Designing a minibinder against a Cellulomonas protein

The target is a glycerophosphodiester phosphodiesterase family protein from Cellulomonas.

Target sequence: MHARPRDGRGRSPVGRASRARHRPLAPRYADGVGLCKDRVLPRTPDGRLAPPTSVVRDAHREHLTVHAWTFRRENTFLPTDLRRGDDPAGTGDLAAELRAFVGAGGDGLFTDNPDVAVAALGARP

Starting binder sequence: QIKISGKSEPPPGKIEVELVKMLDGSYLVVIQLPDGHFIIPKIIKNPEEAEKVFEEAKEFLKKL

A model of the two together, with the target as the first chain:
Amino acid sequence: MHARPRDGRGRSPVGRASRARHRPLAPRYADGVGLCKDRVLPRTPDGRLAPPTSVVRDAHREHLTVHAWTFRRENTFLPTDLRRGDDPAGTGDLAAELRAFVGAGGDGLFTDNPDVAVAALGARP
Amino acid sequence: QIKISGKSEPPPGKIEVELVKMLDGSYLVVIQLPDGHFIIPKIIKNPEEAEKVFEEAKEFLKKL
Repeated sequence: MHARPRDGRGRSPVGRASRARHRPLAPRYADGVGLCKDRVLPRTPDGRLAPPTSVVRDAHREHLTVHAWTFRRENTFLPTDLRRGDDPAGTGDLAAELRAFVGAGGDGLFTDNPDVAVAALGARP
Repeated sequence: QIKISGKSEPPPGKIEVELVKMLDGSYLVVIQLPDGHFIIPKIIKNPEEAEKVFEEAKEFLKKL
């Protein structure tokens, strides 16, 4: 697992350069954006995985890829309906969360568990 | 094709540029915002081009 020094972090489009005669050009000049995974896959009030937001569809309309962070296998990081057992540090169903993200149209992701992601998502020729 | 990278660090509280290598060998030049969201100005396959774009982005931010 090698994510150094290239760890993913999320951010809105930059608007700072707009003080000139061009506003706001960053999204039109960018290939993509990175968002917290909850912006794509929100949670219900009791912590379950909710249906995806429109954020991927909206980004794709603007020709932007969506990359989300951070997918992690431990129960404490997962929606409550994807947890396994009672141990917050125990391994839950990260594969299901990853498949939901791809099903929502996600283009890339940052994970502590790339082996899980490859097994769940990347095996298809 | 879904792009996969390893764990991210906590948000830095300032604007930063990162060079991220994805498992498929592509590179993201990433402008990270203080709140943790980021913009990907360019997705690049060539490692020498990726390094050049990364250095250019860093120089650009010094002028902000």

Every structure and outcome here is a computed prediction, not an experimental measurement.

Problem: Is the binder with Lys7 to Asn predicted to bind more tightly than the starting design?

Solution: No, predicted binding is essentially unchanged. This loop residue only grazes the target, at Thr70, Thr111 and Asp112 before and at Phe110 after, which may be why the change matters little. The starting design remains the current lead.

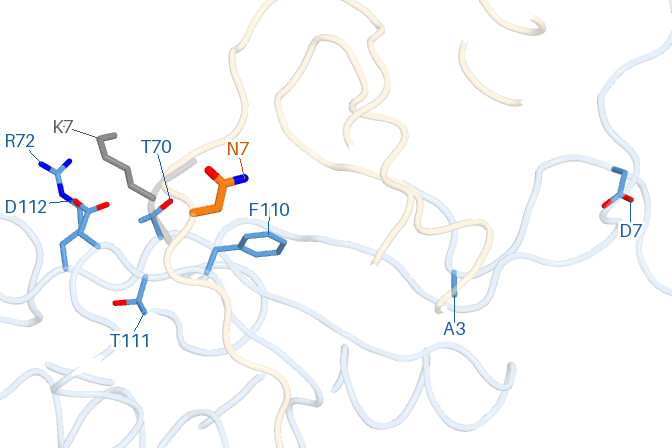
Lys7 to Asn, with the old side chain gray, the new one orange and target residues, including Thr70, Phe110 and Asp112, blue. In every panel, a dashed line is a polar contact in that particular model; only those that persist from model to model count as bonds in the text.

Problem: Does Pro41 to Leu compromise predicted binding?

Solution: No, it's a large improvement, and this candidate becomes the current lead. Either residue, in the binder's fourth strand, makes a backbone hydrogen bond with target Asp31, so the contacts don't explain the gain. The binder repositions, and leucine may suit a strand better than rigid proline does.

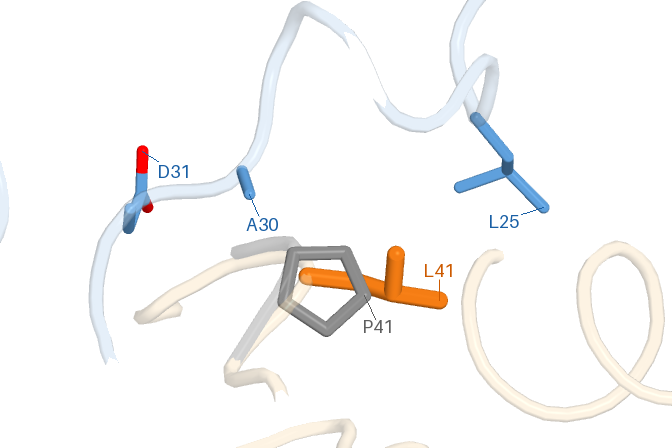
Pro41 to Leu near target Ala30 and Asp31, with the old binder laid onto the new pose.

Problem: If Ser5 to Ala and Glu9 to Ala were the only differences from the current lead, would binding remain the same?

Solution: No, it is predicted to increase, and both changes are kept. In the binder's first strand, Ala5 retains serine's backbone bonds to target Leu109 and Thr111 and its contact with Phe110. Binder loop residue 9 now rests against target Trp69, which glutamate only brushed, and binder Lys7 gains a backbone bond to target Thr111. Small nonpolar groups plausibly suit these aromatic neighbors, though neither change earns the credit alone.

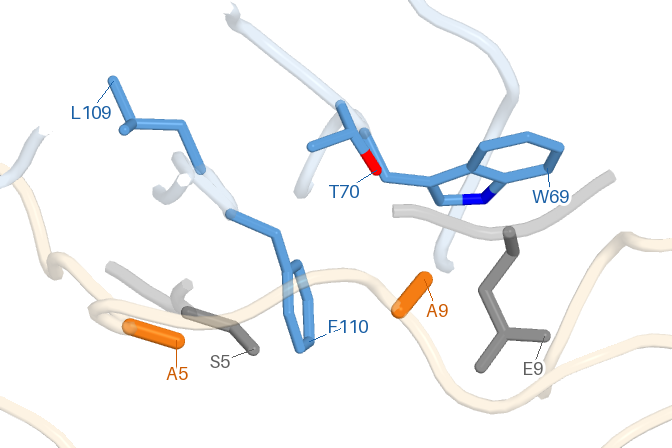
Ser5 to Ala and Glu9 to Ala, with target Trp69, Leu109 and Phe110.

Problem: Can you tell me whether Ala9 to Tyr with Lys63 to Ser improves affinity?

Solution: No, predicted affinity drops. Binder Tyr9 still meets target Trp69 and adds a backbone hydrogen bond to Thr70, but binder Lys3 leaves target His67. Position 63, in the binder's helix, has no lasting target contact either way. An added bond does not guarantee a gain.

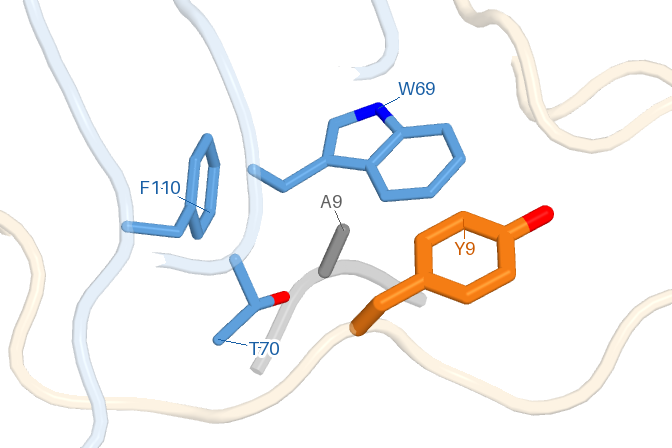
Ala9 to Tyr, with target Trp69, Thr70 and Phe110.

Problem: How's binding affected by Gly6 to Ala with Ser8 to Pro?

Solution: It isn't, really, as modelled. In this binder loop, residue 6 skims target Thr111 and Pro114 either way. Proline gives up serine's hydrogen bond to target Asp112, suggesting that bond is dispensable here.

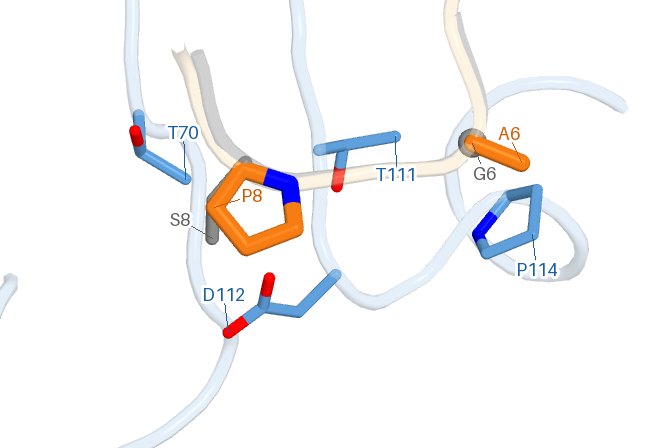
Gly6 to Ala and Ser8 to Pro, with target Thr111, Asp112 and Pro114.

Problem: What's the verdict on Lys3 to Tyr with Ser8 to Pro?

Solution: Neutral: predicted binding is about the same, and neither change is kept. In the binder's first strand, tyrosine lies against target His67 and keeps backbone bonds to Asp107 and Leu109, just as lysine does. Binder Pro8 again forfeits the bond to target Asp112.

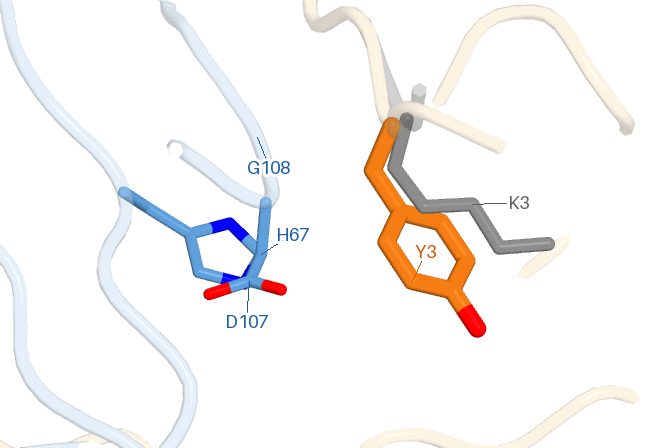
Lys3 to Tyr, with target His67, Asp107 and Gly108.

Problem: Does the candidate with Phe38 to Ile and Leu61 to Phe bind more tightly than the current lead?

Solution: No, predicted binding is weaker. Binder Phe38, in the fourth strand, lies against target Gly34, Trp69 and Phe110. Isoleucine holds Gly34 but loses both aromatic partners, a likely cost. Binder helix position 61 makes no lasting target contact, though its change could matter indirectly.

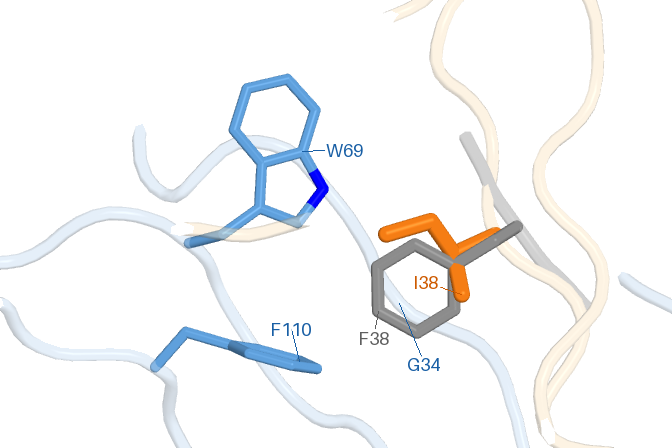
Phe38 to Ile, with target Gly34, Trp69 and Phe110.

Problem: Does Gly6 to Thr with Leu23 to Phe compromise binding?

Solution: Yes, it is predicted to. Both sit in binder loops. Phenylalanine presses on target Pro114 and Val118, which leucine hardly reaches, but binder Lys7 loses its backbone bond to target Thr111. Threonine makes no firmer contact than glycine, and its branched side chain may distort the loop.

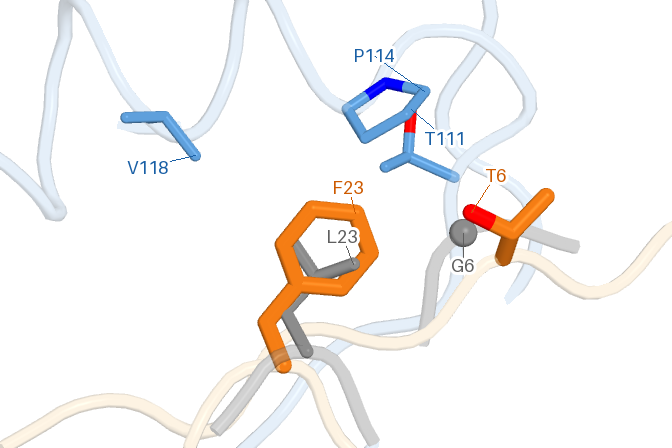
Gly6 to Thr and Leu23 to Phe, with target Thr111, Pro114 and Val118.

Problem: If Lys3 to Tyr and Val30 to Arg were the only differences, would binding remain the same?

Solution: No, it is predicted to increase, and this candidate becomes the current lead. Binder Tyr3 keeps lysine's contacts, while Arg30, in the third strand, reaches target Phe110, where valine had no steady partner. The binder resettles: its Lys7, Ser8 and Phe38 gain packing against target Asp112, Phe110 and Val33 respectively, while its Ala9, Leu28 and Leu41 lose contacts. Arginine's long, cationic side chain can suit an aromatic ring, but it is not tested alone.

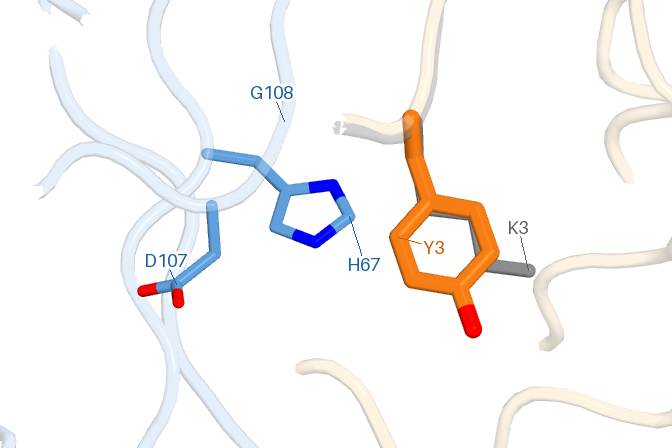
Lys3 to Tyr, with target His67, Asp107 and Gly108.

Problem: Can you tell me whether Gly6 to Ala with His37 to Thr improves affinity?

Solution: No, computed affinity drops. Binder His37, in the fourth strand, touches target Leu35 and Trp69, whereas the smaller threonine keeps only Leu35. Binder Ala6 gains target Pro114, but in the shifted pose binder Ser8 and Val20 leave target Phe110, and the losses may outweigh the gains.

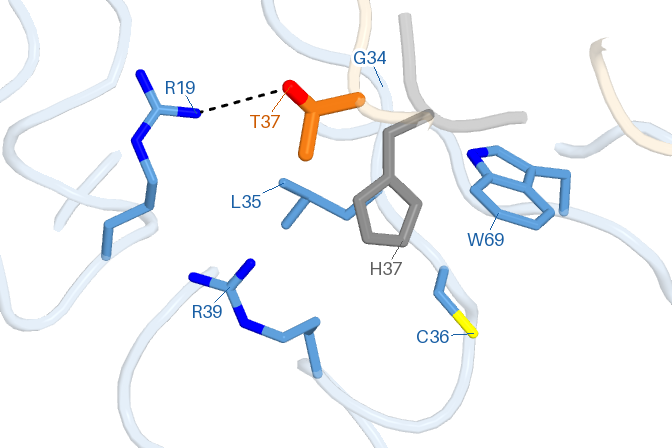
His37 to Thr, with target Leu35, Arg39 and Trp69.

Problem: How's binding affected by Phe38 to Lys with Ile39 to Leu?

Solution: Very negatively, as modelled. Lysine keeps target Gly34 but loses the ring's contacts with Val33, His67, Trp69 and Phe110. Binder residue 39 stays at the fringe of the interface. A flexible, charged chain is probably a poor filler for this largely aromatic patch.

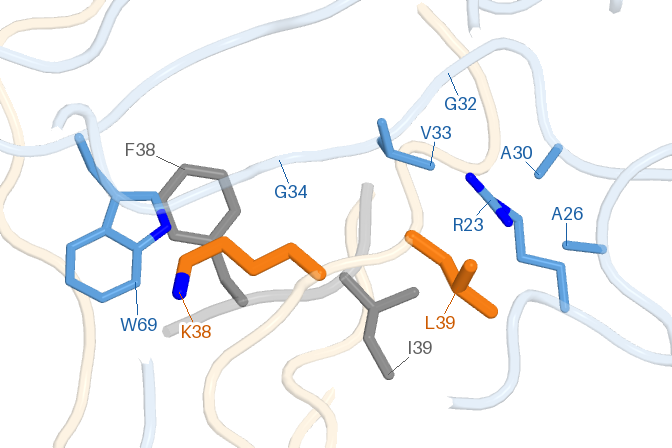
Phe38 to Lys and Ile39 to Leu, with target Gly32, Val33, Gly34 and Trp69.

Problem: What's the verdict on Tyr3 to Gln with Ile4 to Ala?

Solution: Unfavorable, with weaker predicted binding. Glutamine trades packing against target His67 for a hydrogen bond, while alanine keeps target Leu109 but loses Ala117. The binder's first strand keeps its backbone bonds, so reduced nonpolar contact may be the cost.

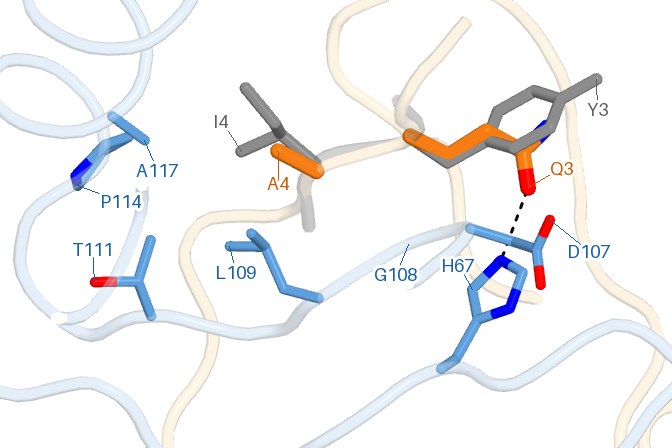
Tyr3 to Gln and Ile4 to Ala, with target His67, Leu109 and Ala117.

Problem: Does the candidate with Phe38 to Leu and Ile40 to Tyr bind more tightly than the current lead?

Solution: No, predicted binding is far weaker. Leucine loses target Val33, His67 and Trp69. Further along the binder's fourth strand, tyrosine reaches target Gly34 and Phe110 but gives up packing with Gly32 and the backbone bond to Asp31. A ring at binder position 40 apparently does not replace one at 38.

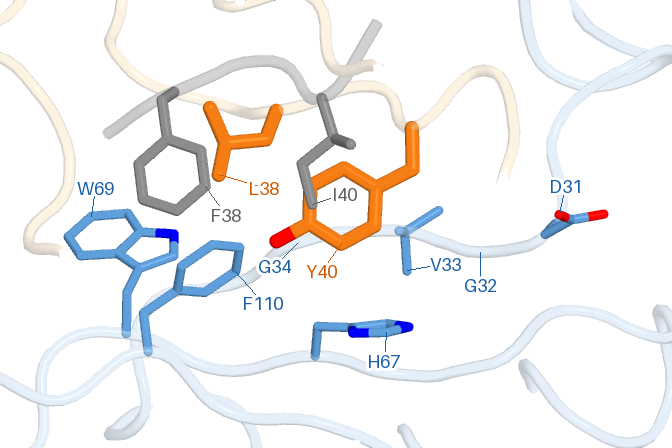
Phe38 to Leu and Ile40 to Tyr, with target Asp31, His67, Trp69 and Phe110.

Problem: Does Lys42 to Leu compromise binding?

Solution: Yes, severely, in the prediction. Binder Lys42, in the fourth strand, only brushes target Asp31, and the candidate cannot be placed reliably on the target, so its contacts are unknown. Losing a positive charge near aspartate might matter, but that is conjecture.

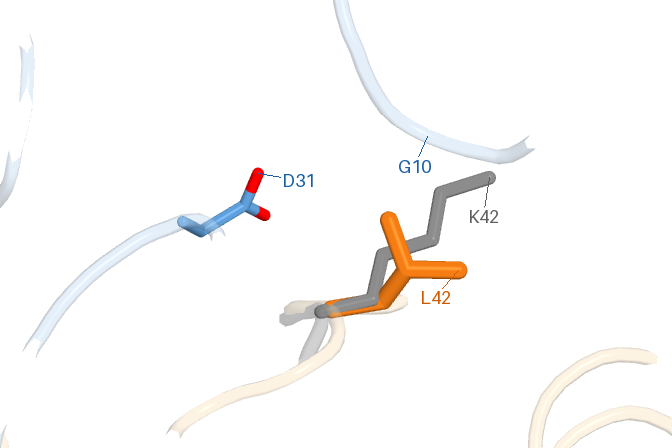
Lys42 to Leu near target Gly10 and Asp31, with the candidate laid onto the earlier design's pose.

Problem: If Ala5 to Thr and Ile39 to Thr were the only differences, would binding remain the same?

Solution: No, it is expected to decrease. Binder Thr5 keeps alanine's contacts, and binder Thr39 settles against target Ala26. Yet the binder shifts, and its Ser8 and Val20 leave target Phe110. Perhaps a larger, polar residue fits less well beside that ring, though either change could be responsible.

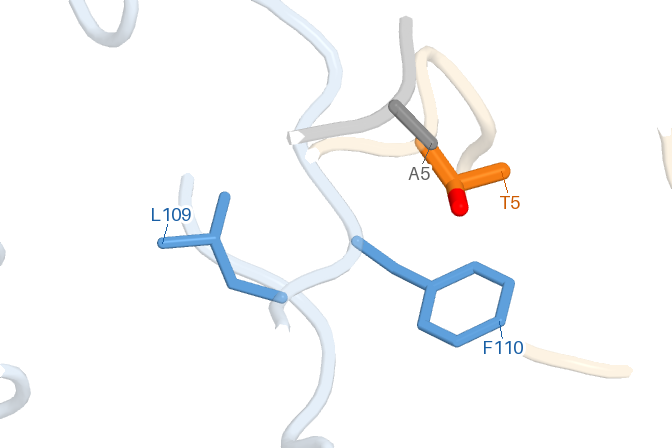
Ala5 to Thr, with target Leu109 and Phe110.

Problem: Can you tell me whether Phe38 to Leu with Ile40 to Ala improves affinity?

Solution: No, predicted affinity drops sharply. Both binder positions keep their backbone bonds, but both lose target Val33 and His67. The smaller side chains probably leave that surface poorly covered.

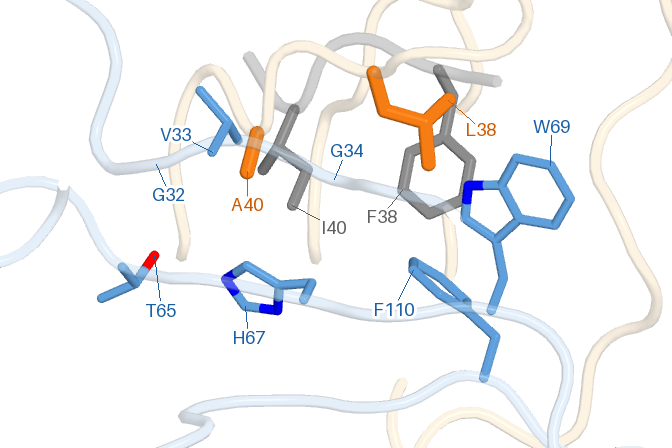
Phe38 to Leu and Ile40 to Ala, with target Val33, His67, Trp69 and Phe110.

Problem: How's binding affected by Tyr3 to Lys with Ala5 to Ser?

Solution: Very negatively, as computed. Both restored starting residues keep the same target partners, so local contacts don't explain the size of the drop. The pose moves, separating binder Lys7 from target Asp112 and binder Ser8 and Val20 from target Phe110. The tyrosine and alanine pair may help seat the strand.

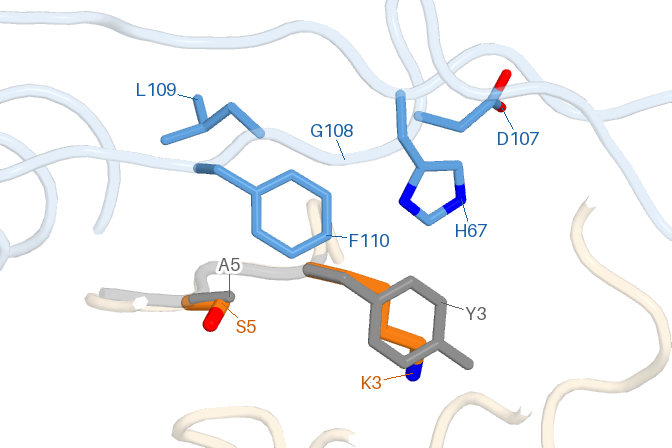
Tyr3 to Lys and Ala5 to Ser, with target His67, Leu109 and Phe110.

The best design overall carries Lys3 to Tyr, Ser5 to Ala, Glu9 to Ala, Val30 to Arg and Pro41 to Leu. It is predicted to bind far better than the start, and its interface is modelled with confidence.

Final binder sequence: QIYIAGKSAPPPGKIEVELVKMLDGSYLVRIQLPDGHFIILKIIKNPEEAEKVFEEAKEFLKKL

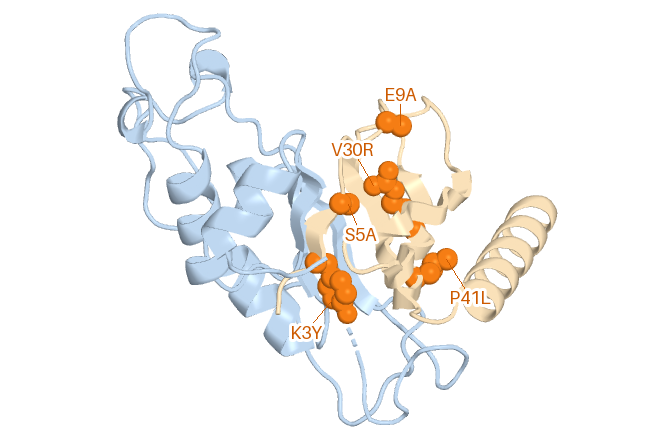
The final complex, with the target pale blue, the binder pale orange and side chains that differ from the start as orange spheres.

The predictions favor a binder that pairs two strands with the target's backbone. Binder residues 3 and 5, with loop residue 7, bond to target Asp107, Leu109 and Thr111, while binder residues 38 and 40 bond to target Asp31, Gly32 and Gly34.

Between these strands, they favor covering target Val33, His67, Trp69 and Phe110. On the binder, that means an aromatic ring at 38, a branched nonpolar isoleucine at 40, histidine at 37, and tyrosine at 3 together with arginine at 30. Small alanines are favored as a pair at 5 and 9, and binder Ile2 and Ile4 cover the nonpolar surface around target Leu109.

The clearest single changes favor leucine over proline at binder position 41 and lysine over leucine at 42, although contacts explain neither. The other preferences rest on paired changes and are less certain. They argue against replacing binder Phe38, shrinking Ile4 or Ile40, putting a polar residue at 5, or adding bulk to the loops at the expense of existing contacts.